Problems in Antibody Design Against a Bacillus Lrp/AsnC-Family Regulator

The target is a leucine-responsive transcriptional regulator of the Lrp/AsnC family from Bacillus, possibly one domain of it.

Target sequence: MKTDQMDLKILEVLTRDPRISMRELAKKVNLSAPSVAERVRNMESHGIIEGYTTKINYKKLGFTIEAIINITVKNGNYERFKTHIKNYAMVDFCYRISGQSCYMAKIVVRSLEEIEEFIDSISELAHTVTYVVFSEVNTIPKFLETLSE

Starting antibody, heavy and light variable domains: VH: EVQLQESGPSLVKPSQTLSLTCSVTGDSSKSLRWSWIRKFPGNKLEYMGYIRRDGSTEYHPSLKSRISITRDTSKNQHYLQLSSVTTEDTATYYCANFPSSYWGEGTLVTVSA VL: DIVLTQSPATLSVTPGDSVSLSCRASQSVDIKLHWYQQKSHESPRLLIKYATVSVSGIPSRFSGSGSGTDFTLSINSVETEDFGMYFCQQSFSFPYTFGGGTKLEIK

The two are predicted to dock like this:
């Protein structure tokens, strides 16, 4: 599927207001509601829009501690490690990375003891280096703007 | 590596307080919690409670009125006190650590008149 | 309290046999399920932590599987030193609980 400048405008509005009605979205992009609805469904069916999700403030739910874990797998245990990580509930993300480490994961936990529990759970599979997150630099990606004329 | 060893009386009379000591040797710098677990006749295991590195405790609800777990960090020791014992408290008592899950050898305590 | 039900209660086998021991939880414990071995007159020994992770020094014939509510400890080619009691234990929610055990005995 090839997106045009109108599709990009629709995407921009949806990223700021994903609960917007098709009527209101049409007003913002100067199209008819049926035309906007067709464009949105086309982007959904072709995978440009992968879905919609809710952003949850986990700190207000008690998950006040975040850690970044650099992971170096021992003895070729990559599959065991991946299976373990997939089943560990407090893992926010886990990426295969280049460089000296094999993976980088983020865990979101309620106490420092839960970080140590996570590390123990993989200690037979991997060496780890732990970075406790102090704060976040809040960024807003502007990728869609790089595609505009 | 951590070694744990229980010590205390092997015979306690009903209504008395059972007092046990867990002595810890080796590198305990990675231990987060120190637990007391008991095994009844008939192979039933009960996780009685634990004390965290910061001194806070968690106790099994059925024991909460009778149990106290304390520590002396300068001696590397943890203590179990179980008050108002009955013959139903007859068990082998173990201390263990978390996350490494090293267990002591266990000590049999019999509650009998 | 989360109830862990182990089955069978007793397994009578000949050395060299392969066996599977079951642990079923009354509600999900995620992967926070651990397996212990206890031989006569010894303290429990941790074999498998977090459902699948073998502890250092444990023979490779021991393996664990499962998540949620159904867990299995497998012993491939039982050896004479393997006879004894096997317990599962959950650390998902306090009070932590143990299963009733499976006795592995020689036929």
């Amino acid at each position: 599927m090839k997106t045009d400048q109108m599709d990009l405008k629709i995407l921009e509005v949806l990223t700021r207001d994903p609960r917007i009605s098709m009527r209101e979205l049409a007003k913002k992009v100067n199209l008819s509601a049926p035309s906007v609805a067709e464009r949105v469904r086309n982007m959904e069916s072709h995978g440009i829009i992968e879905g919609y999700t809710t952003k949850i403030n986990y700190k207000k739910l008690g998950f006040t501690i975040e850690a970044i874990i650099n992971i170096t797998v021992k003895n070729g245990n990559y599959e065991r490690f991946k299976t373990h990580i997939k089943n560990y509930a407090m893992v926010d993300f886990c990426y295969r990375i280049s460089g000296q480490s094999c993976y980088m994961a983020k865990i979101v936990v309620r106490s420092l003891e839960e970080i140590e529990e996570f590390i123990d759970s993989i200690s037979e599979l991997a060496h780890t280096v732990t970075y406790v997150v102090f704060s976040e630099v809040n960024t807003i990606p502007k990728f869609l703007e790089t595609l505009s004329e | 590596e951590v070694q744990l060893q229980e010590s205390g009386p092997s015979l306690v009379k009903p209504s008395q307080t059972l007092s046990l000591t867990c002595s810890v040797t080796g590198d305990s710098s990675k231990s987060l919690r120190w637990s007391w677990i008991r095994k009844f006749p008939g192979n039933k295991l009960e996780y009685m409670g634990y004390i965290r590195r910061d001194g806070s405790t968690e106790y099994h609800p059925s024991l909460k009125s009778r149990i106290s777990i304390t520590r002396d960090t300068s001696k590397n020791q943890h203590y179990l006190q179980l008050s108002s014992v009955t013959t139903e408290d007859t068990a082998t008592y173990y201390c263990a650590n978390f996350p490494s899950s090293y267990w002591g050898e266990g000590t049999l305590v019999t509650v009998s008149a | 309290d989360i109830v862990l039900t182990q089955s069978p209660a007793t397994l009578s086998v000949t050395p060299g046999d392969s066996v599977s021991l079951s642990c079923r939880a009354s509600q999900s414990v995620d992967i926070k399920l651990h397996w212990y071995q206890q031989k006569s007159h010894e303290s429990p020994r941790l074999l498998i932590k977090y459902a699948t992770v073998s502890v250092s020094g444990i023979p490779s014939r021991f393996s664990g599987s499962g998540s949620g509510t159904d867990f299995t400890l497998s012993i491939n080619s039982v050896e004479t030193e393997d006879f004894g009691m096997y317990f599962c234990q959950q650390s998902f929610s306090f009070p932590y609980t143990f299963g009733g055990g499976t006795k592995l005995e020689i036929k």

Every structure and every binding outcome below is computed, not measured at the bench. Residues are numbered sequentially along each chain.

1. Problem: In the first light-chain loop, CDR-L1, Asp30 becomes Asn. Should I expect light D30N to boost binding over the starting design?

Solution: Yes, a boost is predicted, and this design becomes the incumbent. Asp30 lies against the target's Ala89. Asn30 keeps that contact and adds hydrogen bonds to the backbone of the target's Asn87 and Ala89. A likely reason is that Asn is close to Asp in size but uncharged, with an amide well suited to bonding a backbone.

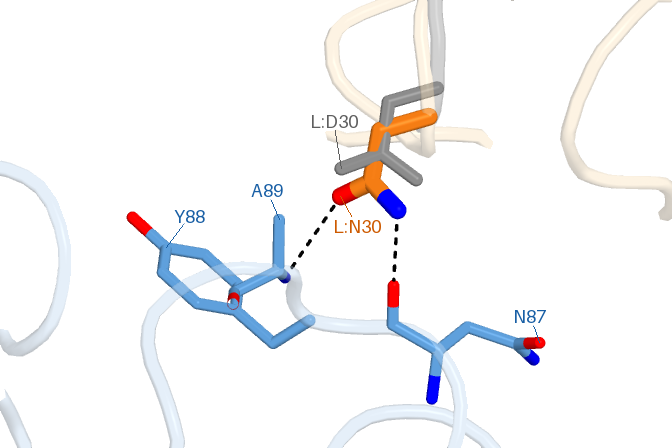
Light D30N beside the target's Asn87, Tyr88 and Ala89, with the old side chain in gray, the new one in orange and the target in blue. The close-ups each come from a single predicted structure, whose polar contacts are dashed; only those that persist from model to model count as bonds in the text.

2. Problem: Two heavy-chain mutations arrive together: L32E in CDR-H1 and P99N in CDR-H3. Should the pair go into the affinity-maturation round?

Solution: No; it is predicted to undermine binding, and the incumbent stays. Leu32 touches the target's Glu113 and Glu116, while Glu32 keeps only Glu116. Asn99 holds Pro99's contact with the target's Asp120 and adds a hydrogen bond. New salt bridges also form elsewhere, from heavy Arg33 to Glu117 and light Lys49 to Glu124, yet the prediction still falls. Placing a negative Glu among the target's acids probably costs something, though the pair cannot be split.

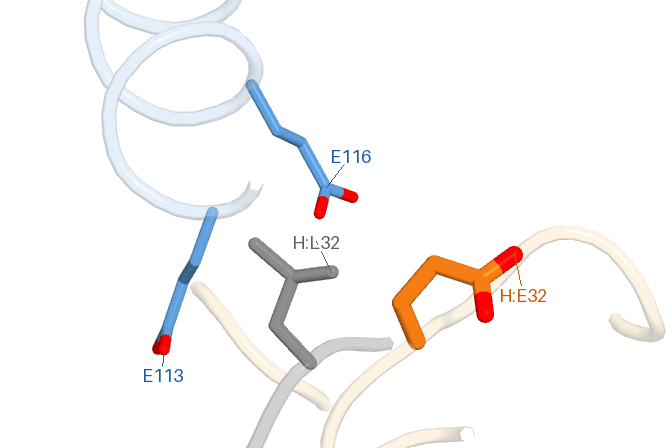
Heavy L32E beside the target's Glu113 and Glu116.

3. Problem: Next to Asn30 in CDR-L1, Ile31 becomes Val, a trim of one carbon. Could you be kind and say whether after light I31V the binder attaches to the target better than before?

Solution: Yes, it is predicted to attach better, and the design is the new incumbent. The contacts do not explain why. Val31 still rests on the target's Asn87 and Tyr88, as Ile31 does, and the only listed change elsewhere is a lost contact between heavy Arg33 and the target's Glu113. The smaller side chain may simply fit more comfortably.

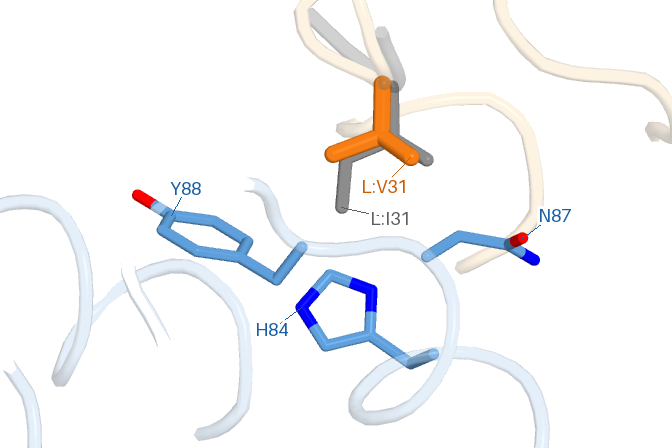
Light I31V beside the target's His84, Asn87 and Tyr88.

4. Problem: Light Lys49 is a framework residue just before CDR-L2. What does K49R, one positive side chain for another, do to the strength of the complex?

Solution: Nothing notable, according to the prediction, so the incumbent stays. Lys49 makes a salt bridge with the target's Asp120 and a hydrogen bond to that residue's backbone. Arg49 keeps both, lies closer along Asp120 and adds a hydrogen bond to the target's Ser123. The preserved positive charge is probably what matters, and the extra contacts bring no visible gain.

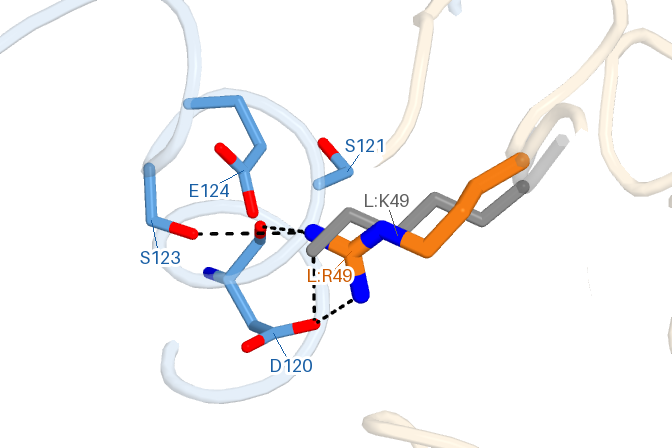
Light K49R beside the target's Asp120, Ser121, Ser123 and Glu124.

5. Problem: Three mutations come at once: heavy P99M in CDR-H3, light K49H in the framework and light S91H in CDR-L3. Should I expect them to boost binding?

Solution: No, expect a large decline, by this prediction; the incumbent stays. His49 loses Lys49's salt bridge and hydrogen bond to the target's Asp120, keeping only faint contact there and at Glu124. Met99 also has a weaker hold on Asp120 than Pro99, and His91 has no lasting contact. Light Tyr50 loses its contacts with the target's Glu117, while heavy Arg33 gains a salt bridge to it. Loss of the dependable charge at 49 is a plausible cause, but the three mutations are not separated.

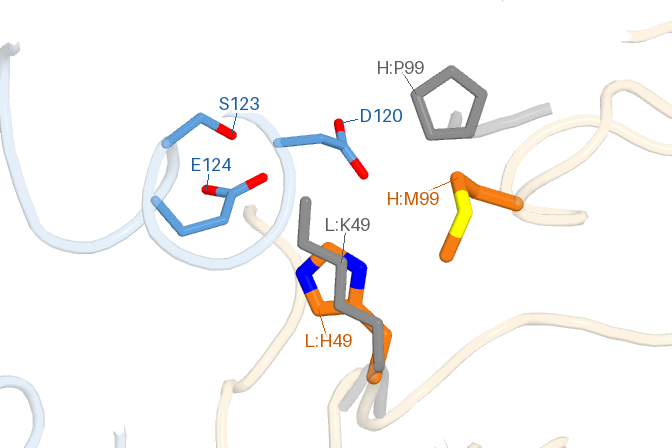
Light K49H and heavy P99M beside the target's Asp120, Ser123 and Glu124.

6. Problem: In CDR-L2, Val53 becomes the much larger Phe. Should light V53F go into the affinity-maturation round?

Solution: No; it is predicted to undermine binding badly, and the incumbent is kept. Val53 sits against the target's Glu124 and Leu125. Phe53 keeps Leu125 but leaves Glu124 for Arg80 and His84. Meanwhile light Lys49 gives up its salt bridge and backbone hydrogen bond at Asp120 and pairs with Glu124 instead, and light Tyr50 loses a hydrogen bond to Glu117. The ring is probably too bulky here, disturbing its neighbors as it makes its own contacts.

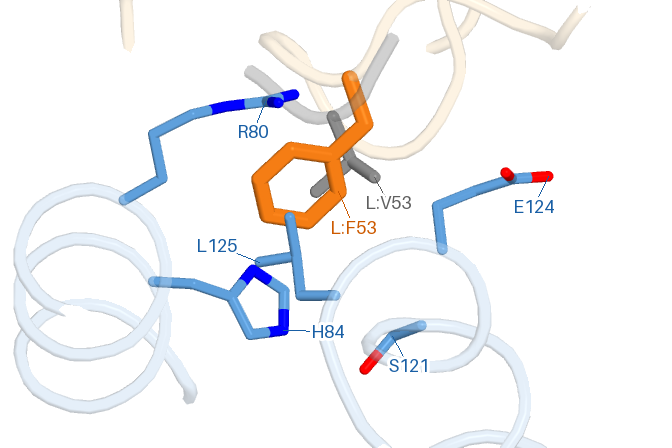
Light V53F beside the target's Arg80, His84, Ser121, Glu124 and Leu125.

7. Problem: Back in CDR-L1, Val31 becomes Tyr. Could you be kind and say whether after light V31Y the binder attaches to the target better than before?

Solution: No, it is predicted to attach far less well, and the incumbent stays. Val31 rests on the target's Asn87 and Tyr88. With Tyr31 the model finds no placement it can trust, so no replacement contacts can be read. The likeliest reading is that a large aromatic side chain does not suit a spot that accepts Val.

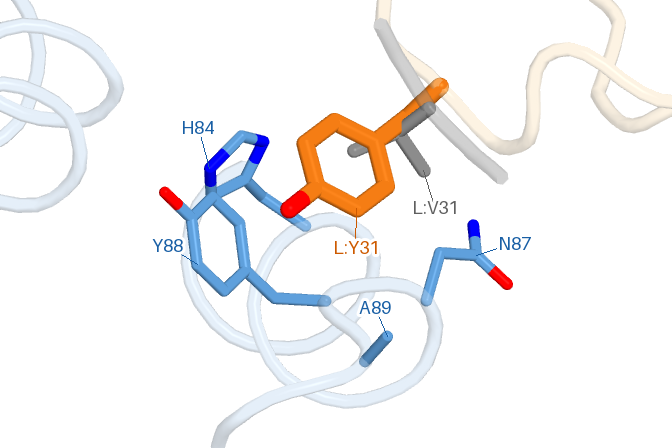
Light V31Y beside the target's His84, Asn87, Tyr88 and Ala89.

8. Problem: Two heavy-chain mutations are made together, L32F in CDR-H1 and R52Y in CDR-H2. What do they do to the strength of the complex?

Solution: They are predicted to strengthen it, and this design becomes the incumbent. Leu32 touches the target's Glu116; Phe32 reaches Glu117 as well. Arg52's salt bridge to Glu113 disappears, but Tyr52 lies against Glu113 and Glu116, with hydrogen bonds to the backbone of Glu113 and to Glu116. Heavy Arg33 and Tyr50 also gain contacts, while light Tyr50 and Val53 each lose one. Aromatic side chains may cover this helix surface more fully, but the credit belongs to the pair.

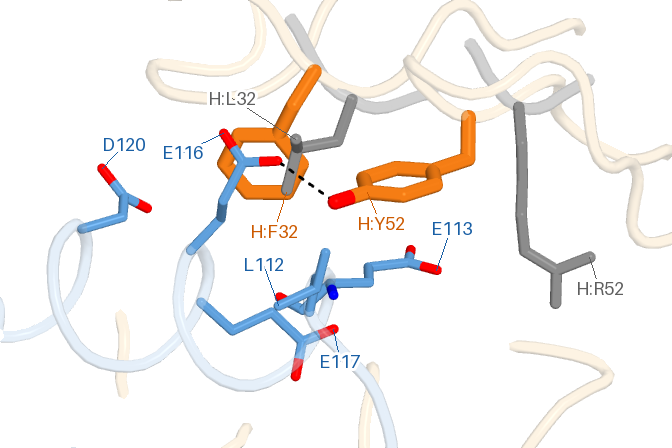
Heavy L32F and R52Y beside the target's Leu112, Glu113, Glu116, Glu117 and Asp120.

9. Problem: Three mutations are combined: heavy F32L and R33H, both in CDR-H1, and light V53Y in CDR-L2. Should I expect a boost in binding?

Solution: No, expect a steep decline, as predicted; the incumbent stays. Before the change, Phe32 lies on the target's Glu116 and Glu117, Arg33 makes salt bridges with Glu113 and Glu117, and Val53 touches Glu124. Afterward, none of the three has a reliable modelled position. Replacing Arg33 with His probably gives up firm positive charge facing two acids, but the other mutations may share the blame.

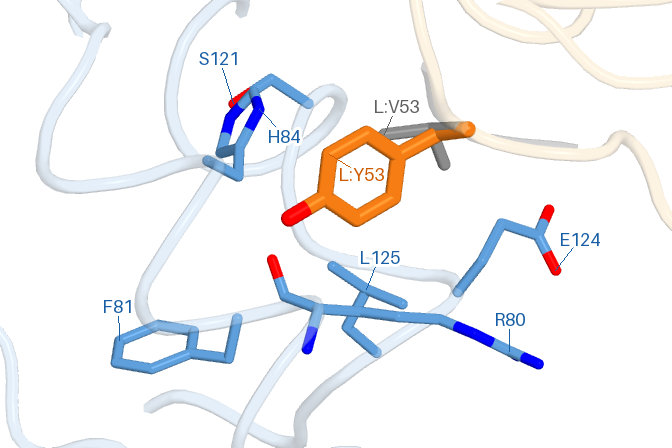
Light V53Y, laid onto the earlier design's pose, beside the target's Arg80, Phe81, His84, Ser121, Glu124 and Leu125.

10. Problem: The heavy chain takes three mutations: R53S in CDR-H2, with F98I and P99L in CDR-H3. Should they go into the affinity-maturation round?

Solution: No; they are predicted to undermine binding severely, and the incumbent remains. Arg53 makes a salt bridge with the target's Glu116, which the uncharged Ser53 cannot replace. Phe98 and Pro99 both lie on Asp120. The model cannot settle where Ile98, Leu99 or Ser53 would go. Losing the charge pair is a reasonable suspect, though not an isolated one.

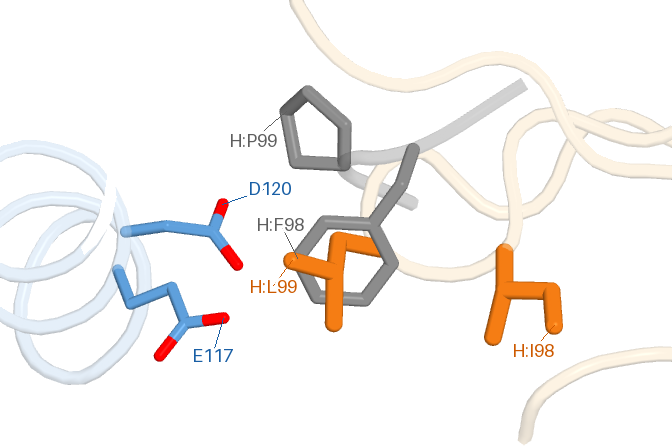
Heavy P99L and F98I beside the target's Glu117 and Asp120.

11. Problem: Heavy Y52R in CDR-H2 restores the starting residue, while light V53H and S54K alter CDR-L2. Could you be kind and say whether the binder now attaches to the target better than before?

Solution: No, it is predicted to attach far less well; the incumbent stays. Arg52 regains a salt bridge with the target's Glu113 but loses Tyr52's hydrogen bonds and its contact with Glu116. Heavy Tyr50 also lets go of Glu113. His53 trades Glu124 for Leu125, Lys54 only grazes Arg80, and light Lys49 loses its hydrogen bond to Asp120's backbone. Lys54 probably gains little beside a target residue of like charge, but no single mutation can be blamed.

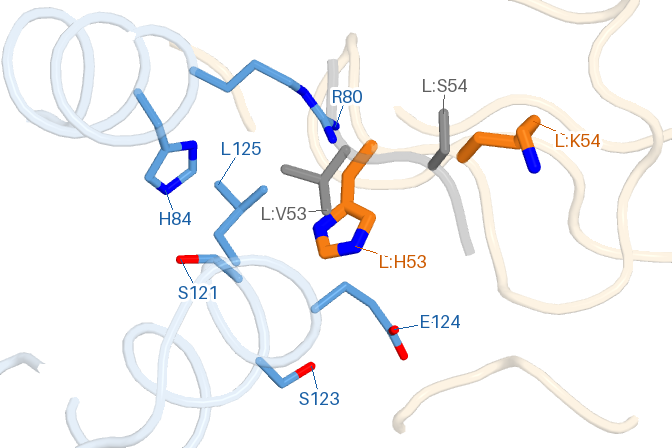
Light V53H and S54K beside the target's Arg80, His84, Ser121, Ser123, Glu124 and Leu125.

12. Problem: Three loops change together: heavy F32R in CDR-H1, heavy F98Y in CDR-H3 and light Y50I in CDR-L2. What does this do to the strength of the complex?

Solution: It is predicted to weaken it greatly, so the incumbent stays. Phe32 covers the target's Glu116 and Glu117, and Phe98 touches Asp120. Light Tyr50 hydrogen-bonds to the backbone of Glu117 and rests on Asp120 and Ser121. No dependable position emerges for any replacement. Two of the mutations remove an aromatic ring, a plausible loss, yet their separate effects are unknown.

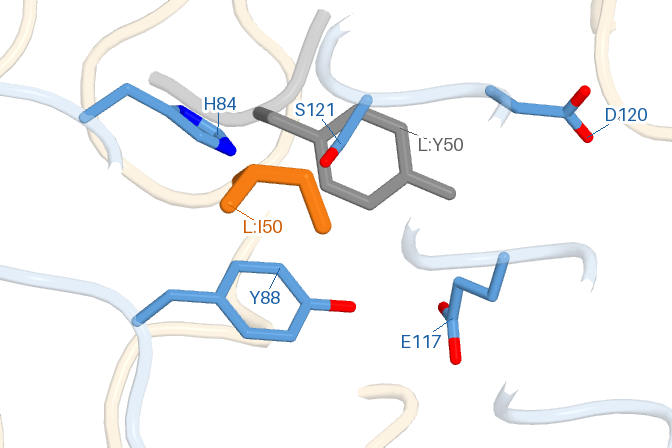
Light Y50I beside the target's His84, Tyr88, Glu117, Asp120 and Ser121.

13. Problem: Three positive or potentially positive side chains enter: heavy F32H in CDR-H1, heavy Y50K in CDR-H2 and light N30R in CDR-L1. Should I expect them to boost binding?

Solution: No, expect a large decline, on this prediction; the incumbent is unchanged. Phe32 lies against the target's Glu116 and Glu117, heavy Tyr50 contacts and hydrogen-bonds to Glu113, and Asn30 bonds to the backbone of Asn87 and Ala89. All of these become uncertain in the new model. Added positive charge evidently does not guarantee a gain, even near acids; Arg30 may also be too large for Asn's place.

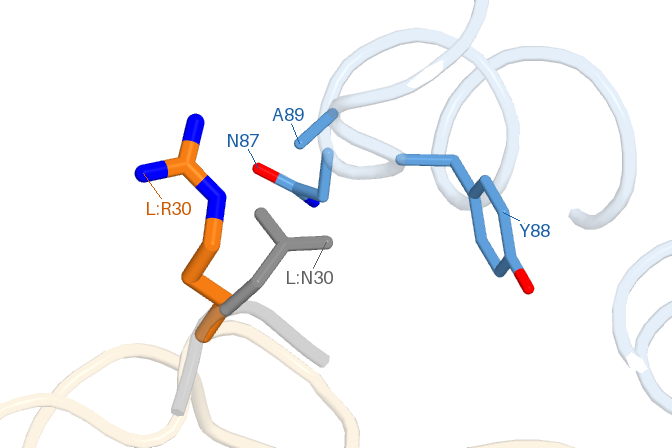
Light N30R beside the target's Asn87, Tyr88 and Ala89.

14. Problem: Two mutations restore starting residues, heavy Y52R in CDR-H2 and light V31I in CDR-L1, and light Y96F in CDR-L3 joins them. Should this set go into the affinity-maturation round?

Solution: No; it is predicted to undermine binding, and the incumbent stays. Arg52 forms a salt bridge with the target's Glu113 but gives up Tyr52's hydrogen bonds and its contact with Glu116. Heavy Tyr50 loses Glu113 too. Ile31 keeps Val31's contacts with Asn87 and Tyr88, and Phe96 loses a marginal touch on Glu117. Light Tyr50 and Val53 gain contacts elsewhere. One salt bridge probably does not repay the lost Tyr contacts, though the set is not dissected.

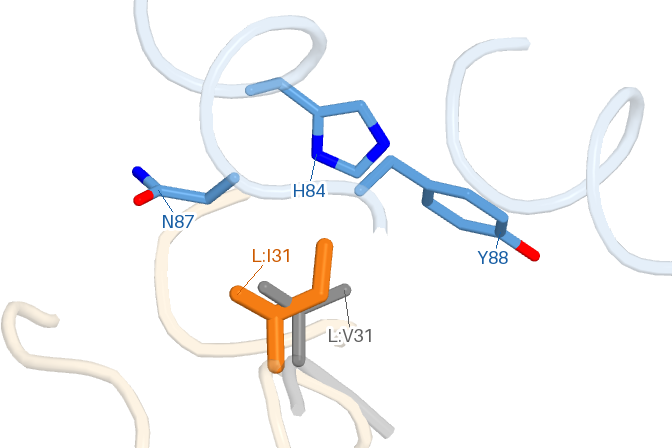
Light V31I beside the target's His84, Asn87 and Tyr88.

15. Problem: Heavy Y52N in CDR-H2 is combined with light N30L in CDR-L1 and light Y50L in CDR-L2. Could you be kind and say whether the binder attaches to the target better than before?

Solution: No, it is predicted to attach much less well, and the incumbent stays. Tyr52 bonds to and covers the target's Glu113 and Glu116, Asn30 bonds to the backbone of Asn87 and Ala89, and light Tyr50 bonds to the backbone of Glu117. The model is unsure where all three replacements sit. Leu has no polar group to replace the hydrogen bonds of Asn30 or Tyr50, a likely but unproven part of the loss.

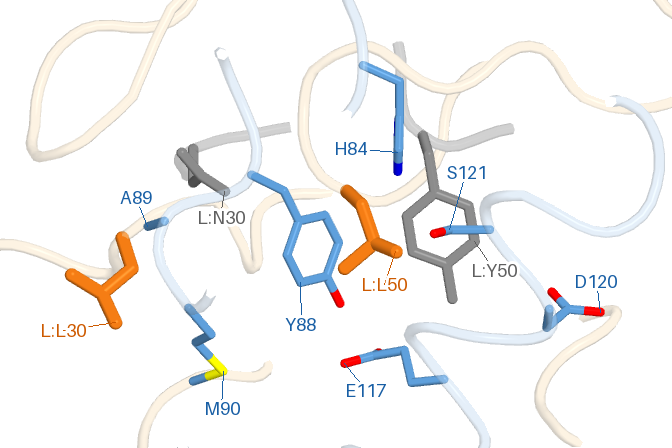
Light Y50L and N30L beside the target's His84, Tyr88, Ala89, Met90, Glu117, Asp120 and Ser121.

16. Problem: CDR-L2 takes three light-chain mutations together: Y50F, T52I and S54L. What do they do to the strength of the complex?

Solution: They are predicted to strengthen it, and this design becomes the incumbent. Phe50 loses Tyr50's hydrogen bond to the backbone of the target's Glu117 and its contact with Asp120, but now lies against His84, Tyr88, Glu117 and Ser121. Ile52 settles on Arg80, Thr83 and His84, where Thr52 has only a light touch on His84. Leu54 changes little at Glu124. Val53 gains Leu125, and the backbone of light Ser56 hydrogen-bonds to Glu124. Broader nonpolar contact probably outweighs the lost bond, but the three share the credit.

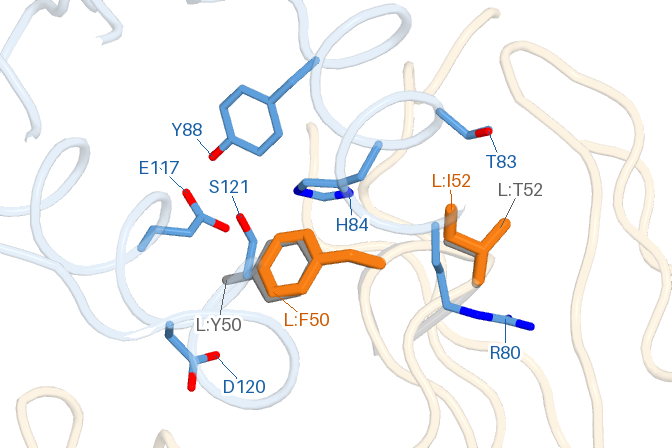
Light Y50F and T52I beside the target's Arg80, Thr83, His84, Tyr88, Glu117, Asp120 and Ser121.

17. Problem: Val31 in CDR-L1 changes once more, this time to His. Should I expect light V31H to boost binding?

Solution: No, expect a large decline, the prediction says; the incumbent stays. Val31 rests on the target's Asn87 and Tyr88, and the model offers no credible position for His31. A polar ring probably suits this place less well than a compact nonpolar side chain.

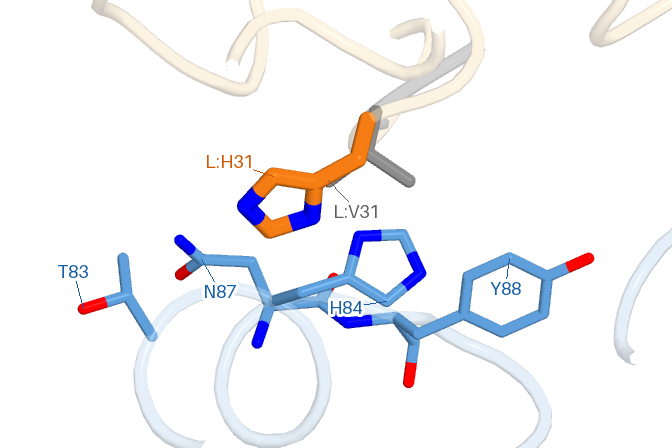
Light V31H, laid onto the earlier design's pose, beside the target's Thr83, His84, Asn87 and Tyr88.

The overall best is therefore design 16, predicted to bind far better than the starting antibody, with a confidently modelled interface.

Final antibody, heavy and light variable domains: VH: EVQLQESGPSLVKPSQTLSLTCSVTGDSSKSFRWSWIRKFPGNKLEYMGYIYRDGSTEYHPSLKSRISITRDTSKNQHYLQLSSVTTEDTATYYCANFPSSYWGEGTLVTVSA VL: DIVLTQSPATLSVTPGDSVSLSCRASQSVNVKLHWYQQKSHESPRLLIKFAIVLVSGIPSRFSGSGSGTDFTLSINSVETEDFGMYFCQQSFSFPYTFGGGTKLEIK

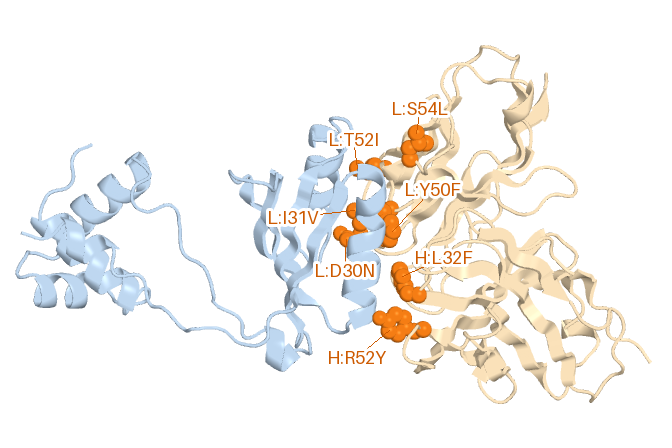
The whole final complex, with the target in pale blue, the binder in pale orange and the side chains that differ from the start as orange spheres.

What does this target want from a binder? Its site is rich in acids, and the predictions favor meeting them with both positive charge and aromatic surface. In the final model, heavy Arg33 and Arg53 and light Lys32 and Lys49 all form salt bridges with target acids. At light 49, Arg serves about as well as Lys, whereas His appears only in a failing set. Heavy Arg33 and Arg53 are likewise best kept, though their replacements were never tested alone.

Heavy 32 and 52 favor Phe and Tyr, which came in together. Returning Arg to 52 accompanies a decline in both sets that include it, despite its salt bridge. Heavy Tyr50 and Pro99 also look worth keeping, again on combined evidence.

On the light chain, position 30 favors Asn, whose side chain bonds to the target's backbone. Position 31 wants compact, nonpolar Val: Tyr and His each fail there alone. Position 53 also favors Val, since Phe alone is costly. Position 50 seems to want an aromatic ring, and Ile at 52 adds nonpolar contact, but the gain from Phe50, Ile52 and Leu54 is shared.

The predictions advise against bulk at light 31 and 53, against negative charge at heavy 32, and against assuming that one more salt bridge or contact means tighter binding.